A phenylalanine sits midway along an exposed β-strand of the KEOPS complex Pcc1-like subunit from Methanomicrobiales. That strand and a neighbouring helix formed the target site for a 65-residue minibinder. All structures, and all verdicts on whether binding rose, fell or held, were computed rather than measured.

Target sequence: MMHQAVFRVETHQAQIICKSINPESEDENPGRSFGRCRMCTENILEISLDASDLSALRAALNTWLRQIQVASEMIDRTQI

Starting binder: MKIKKEDFKPSDGSARELFDAMFSDVVEQIFKLMKQSNNVELYIKVDGTVFYFDKDGNLYVRKLN

Computed backbone of the complex, before any changes:
Amino acid sequence: MMHQAVFRVETHQAQIICKSINPESEDENPGRSFGRCRMCTENILEISLDASDLSALRAALNTWLRQIQVASEMIDRTQI
Amino acid sequence: MKIKKEDFKPSDGSARELFDAMFSDVVEQIFKLMKQSNNVELYIKVDGTVFYFDKDGNLYVRKLN
């Protein structure tokens, strides 16, 4: 795909967050984007996004960033 | 794809204005995530141009061949 985004989040919750959102990586917008989450290290998760156009890339970025935020907040409220 | 920070140069303000025009709502989400996490790094490739947003919020740009 012509457009890509890769972002890395360093957090002590990286593994839990990555497992929490990974199944939703297959539920992408109809703009033909693809996302995946993997562990770089024990404390760093990496999101890789590929999109066919800019609008799809923006939508995927917003979706994945929001999912990470929600997972992080849920973990903070239930565990620490 | 491995993208290393040292392969980039600091951008001027025109590159940041272009990035903000394309990704203004994404920038807001990035800052929100930075408040909740230790560090966030972001690489965005649009056509032959790569934007790198480091953990301190500095924008860098590199044009791929």

The binder's first strand paired with the target's through backbone hydrogen bonds to Q4, V6, R8 and E10, placing binder L42 against the phenylalanine, target F7. The binder's first helix lay along target L54, R58, L61 and L65. Each variant was compared with the parent sequence, the best design up to that point, and its mutations were kept only if it improved on that parent.

The variant M1Q scored above the starting binder and became the parent sequence. Binder M1 had only grazed target Q4, and the glutamine found no steady partner, so local contacts do not explain the gain. Elsewhere, binder I30, L33 and N38 settled against target L65, Q69 and V9, respectively.

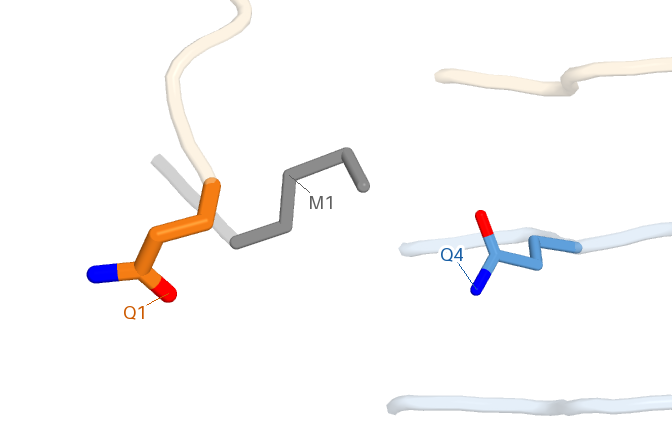
M1Q near target Q4, with the old side chain gray, the new one orange and the target blue. Dashes in these pictures mark polar contacts in a single prediction; the text counts only contacts that most of the models share.

With F23E, I30L and K32P, all in the binder's first helix, the predicted effect was strongly negative. F23 had rested on target L54, R58 and L61, whereas glutamate held none of them. L30 shifted from target L65 to F7, and P32 lost target Q69. A charge facing leucines and a proline within a helix were both plausible causes.

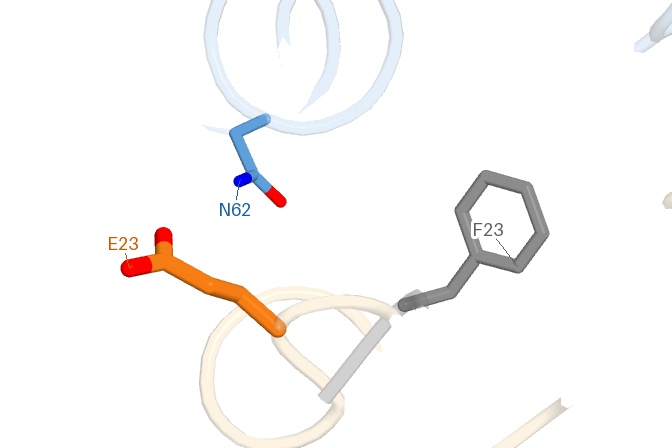
F23E near target N62, with the old binder laid onto the new pose.

Combining K32L, L42E and K45F gave a large predicted loss. L32 loosened the contact with target Q69, while F45 kept its backbone bond to target Q4 and added side-chain contact. E42 still lay against target F7, where burying a carboxylate in place of leucine was probably costly.

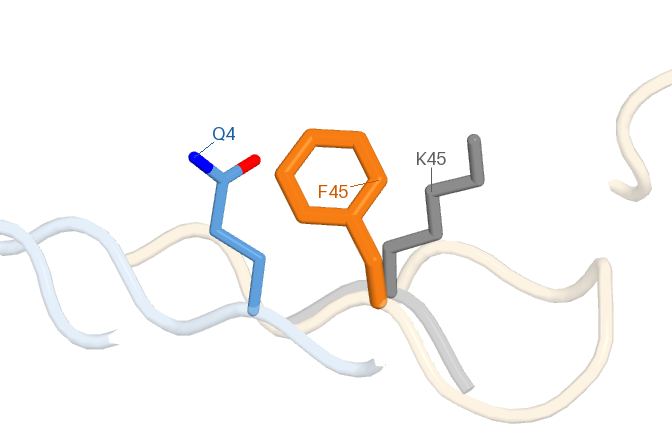
K45F beside target Q4.

The variant carrying M22Q, D25N, L33Y and Y43K was predicted to bind more weakly. Q22 gave up methionine's nonpolar contact with target L54, and N25 lost a salt bridge to target R58 and a hydrogen bond to N62. Binder positions 33 and 43 kept their partners, although tyrosine may have fitted less well than leucine.

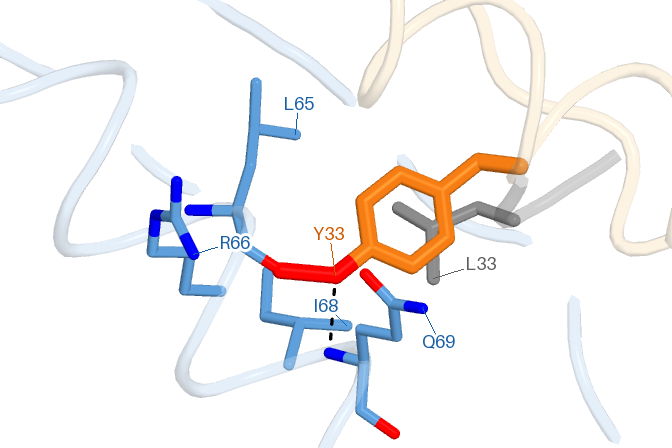
L33Y among target L65, R66, I68 and Q69.

Together, K32R, E41A, V46K and D47S scored far below the parent sequence. The binder could no longer be placed reliably, so no new contacts could be read. Binder V46 had touched target L54, making a charge there one suspect among several.

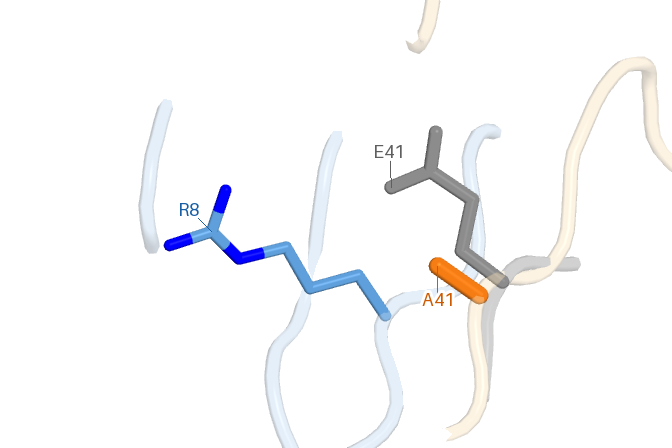
E41A beside target R8.

The strand mutations L42F, Y43D and K45R produced a predicted loss. F42 remained on target F7, D43 added a salt bridge to target R8, and R45 leaned on target Q4. However, binder L33 lost target Q69, and binder N38 its hydrogen bond to target T11. The altered strand may have shifted the fit elsewhere.

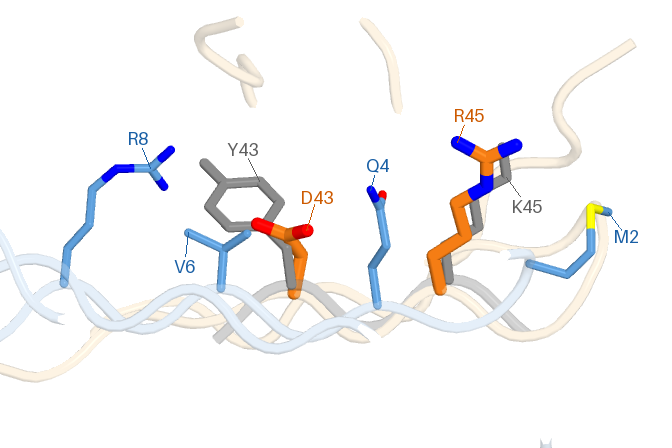
Y43D and K45R with target M2, Q4, V6 and R8.

For Q36N, I44Q and D47A, the predicted loss was large, and no trustworthy arrangement of the complex emerged. In the parent, Q36 had hydrogen-bonded to target S72, D47 had touched target M1, and I44 had lain close to target A5, L57 and L61. A polar amide may have been poorly suited to that last, nonpolar setting.

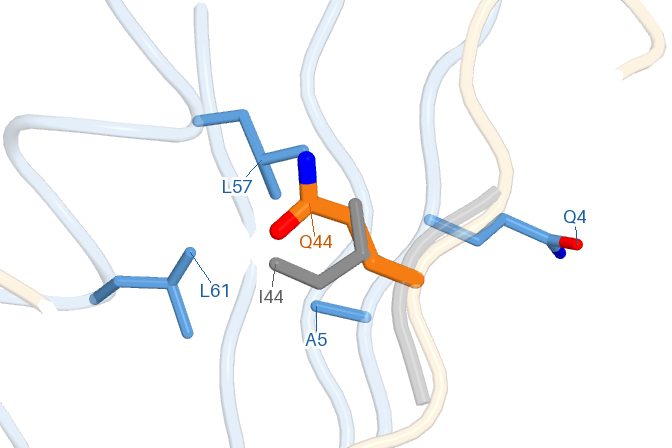
I44Q with target Q4, A5, L57 and L61.

The mutations F23M, D25N, N38F and N39D left predicted binding about unchanged and were not kept. F38 reached from its loop to target V9, T11, I17 and S72. Against this, M23 retained only target L61, N25 lost the salt bridge to target R58, and D39 brought a like charge near target E10. Gains and losses may have cancelled.

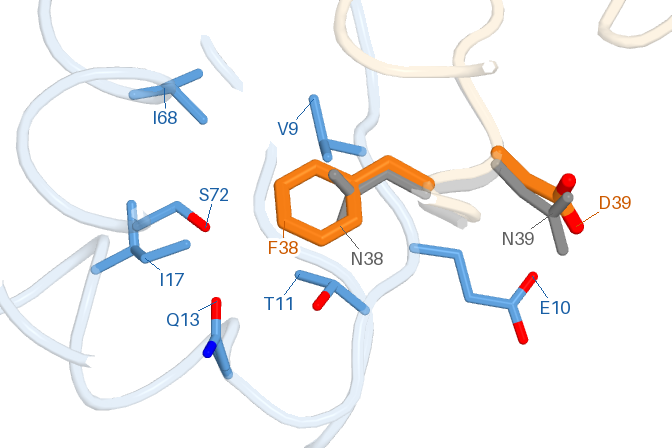
N38F and N39D with target V9, E10, T11, I17 and S72.

A variant with K32M, V46N and D47S was predicted to bind much more weakly. M32 preserved the contact with target Q69, but N46 left target L54 to hydrogen-bond with H3, and S47 lost target M1. The new polar bond apparently did not repay the lost packing.

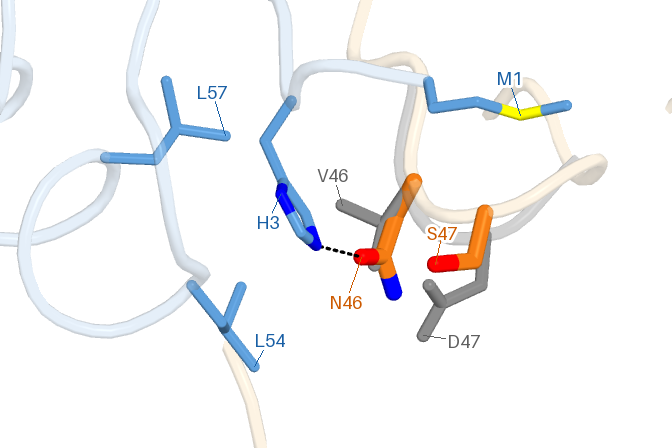
V46N and D47S with target M1, H3, L54 and L57.

The predicted effect of V27I, N38M and Y43V was positive, and all three entered the parent sequence. Where binder N38 had touched target V9 and hydrogen-bonded to T11, methionine lay against both and reached target I68. Position 27 made no lasting contact, and V43 kept the backbone bond to target V6. Better nonpolar packing at 38 was thus the likeliest explanation, though it was not isolated.

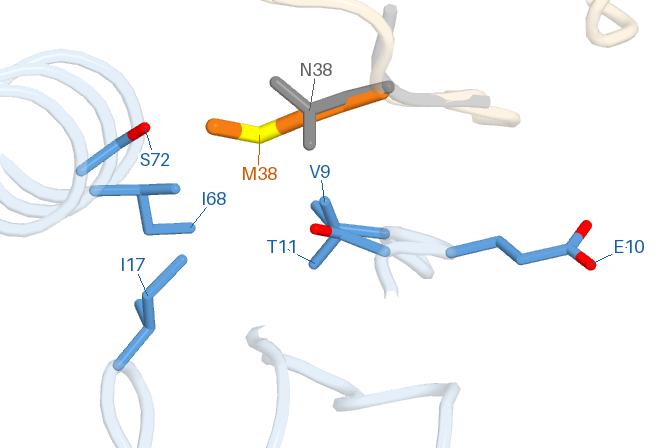
N38M among target V9, T11, I17 and I68.

Introducing E41Y, L42I and K45R made little predicted difference, so the parent sequence stood. Y41 added contact with target R8, and I42 touched target L61 as well as F7. The backbone bonds at binder positions 41 and 45 persisted, as strand pairing often does when side chains change.

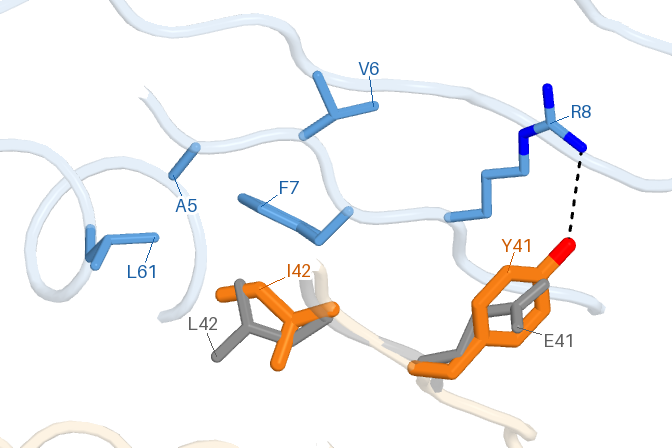
E41Y and L42I with target A5, V6, F7, R8 and L61.

The variant with Q1M, M38N, V43Y and K45I scored far below its parent. Three of these mutations restored starting residues. N38 surrendered methionine's contacts with target V9, T11 and I68, while binder positions 43 and 45 stayed paired to the target strand. This again pointed to position 38, without separating it from the other mutations.

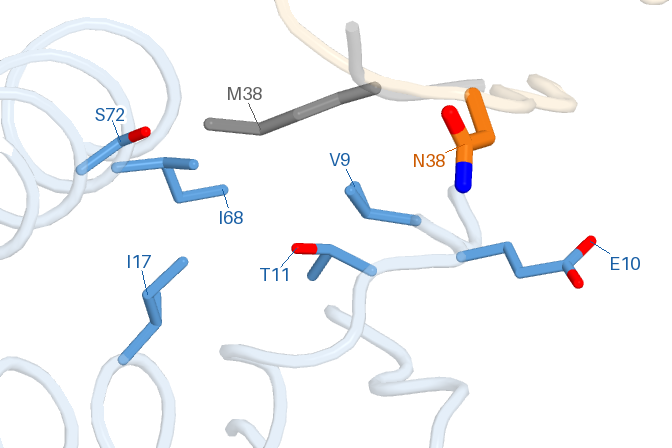
M38N with target V9, E10, T11 and I68.

With K2N, D25E, Q36R and N58R, the binder was predicted to bind more tightly, and all four were carried forward. Binder Q36 had by now only brushed the target helix. Arginine hydrogen-bonded to target S72, lay along E73 and formed a salt bridge with D76, so its length and charge probably suited this acidic patch. The gain came although E25 lost the salt bridge to target R58. Binder positions 2 and 58 stayed off the interface.

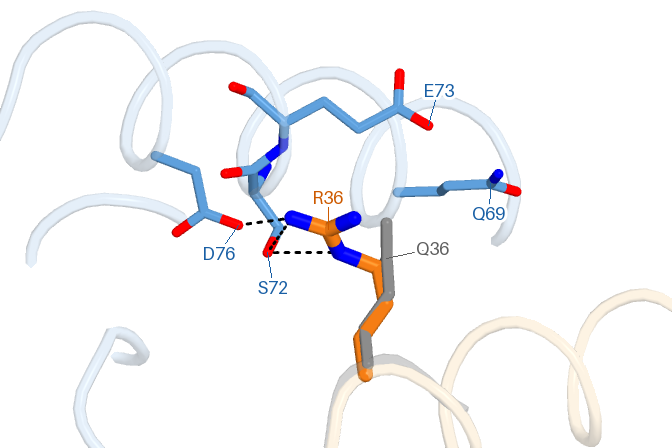
Q36R with target Q69, S72, E73 and D76.

The pair F23L and D47V had a negative predicted effect. Leucine kept target R58 but lost L54 and L61, while binder position 47 was marginal before and after. The smaller side chain seemed unable to span the surface that the ring had covered.

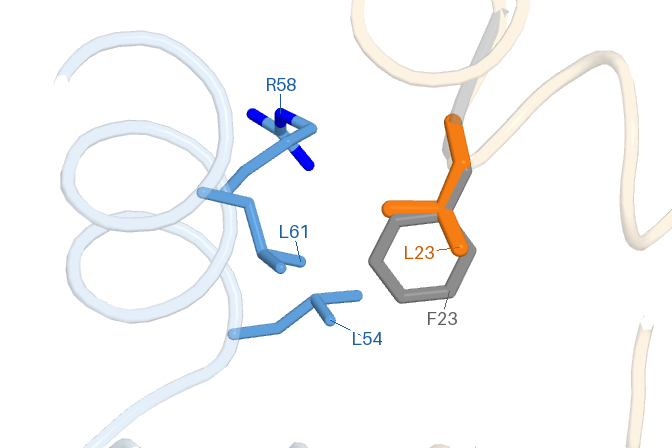
F23L with target L54, R58 and L61.

A predicted loss followed Q1D, E25D, L33M and E41Q. Binder L33 had contacted target I68 and Q69, whereas methionine kept I68 and turned toward V9 and L65. Binder I30 and M38 then lost target L65 and I68, respectively, suggesting that M33 displaced its neighbours. Contacts at the other mutated positions changed little.

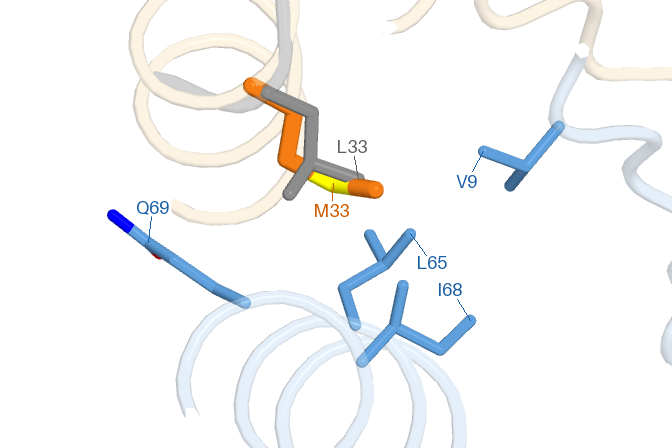
L33M among target V9, L65, I68 and Q69.

The combination of E25H and I44A brought a predicted gain and was retained. Histidine rested against target N62, which glutamate had scarcely reached. Alanine gave up isoleucine's contact with target L61, yet binder F23 gained target L57 and binder V46 regained target L54. A smaller residue may have let its neighbours seat more closely, but neither mutation was tested alone.

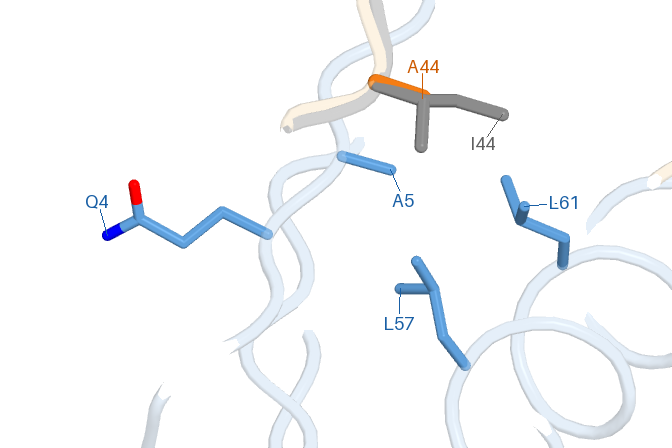
I44A with target Q4, A5, L57 and L61.

That variant was the best overall, scoring far above the starting binder with a confidently predicted interface. It carried M1Q, K2N, D25H, V27I, Q36R, N38M, Y43V, I44A and N58R.

Final binder: QNIKKEDFKPSDGSARELFDAMFSHVIEQIFKLMKRSMNVELVAKVDGTVFYFDKDGRLYVRKLN

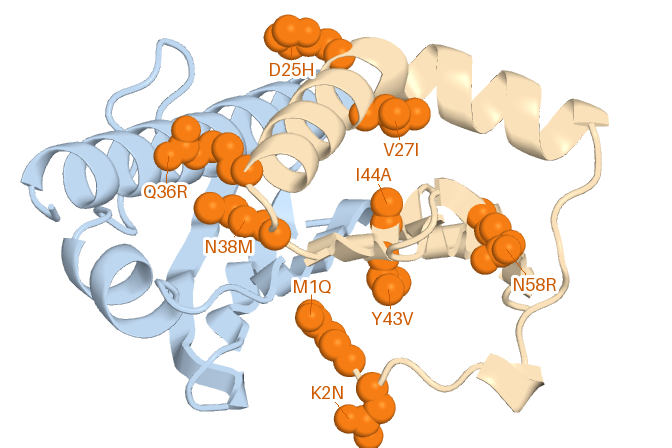
The final complex, with the target pale blue, the binder pale orange and side chains that differ from the start as orange spheres.

The predictions favored a binder that paired its backbone, at positions 39, 41, 43 and 45, with the target strand and covered the adjoining nonpolar surface. On the binder, this meant an aromatic ring at 23 for target L54, L57 and L61, leucine at 33 for target I68, leucine or isoleucine at 42 for target F7, and nonpolar residues at 22 and 46 for target L54. Improved variants also placed methionine at 38 between target V9 and I68, arginine at 36 toward target D76, histidine at 25 beside target N62, and a small alanine at 44.

The predictions disfavored variants with charged or polar side chains at binder positions 23, 42, 44 or 46, or with proline in the helix. Every variant that replaced binder K32 or D47 also scored below its parent. Because nearly all mutations came in groups, these preferences remain inferences about individual positions.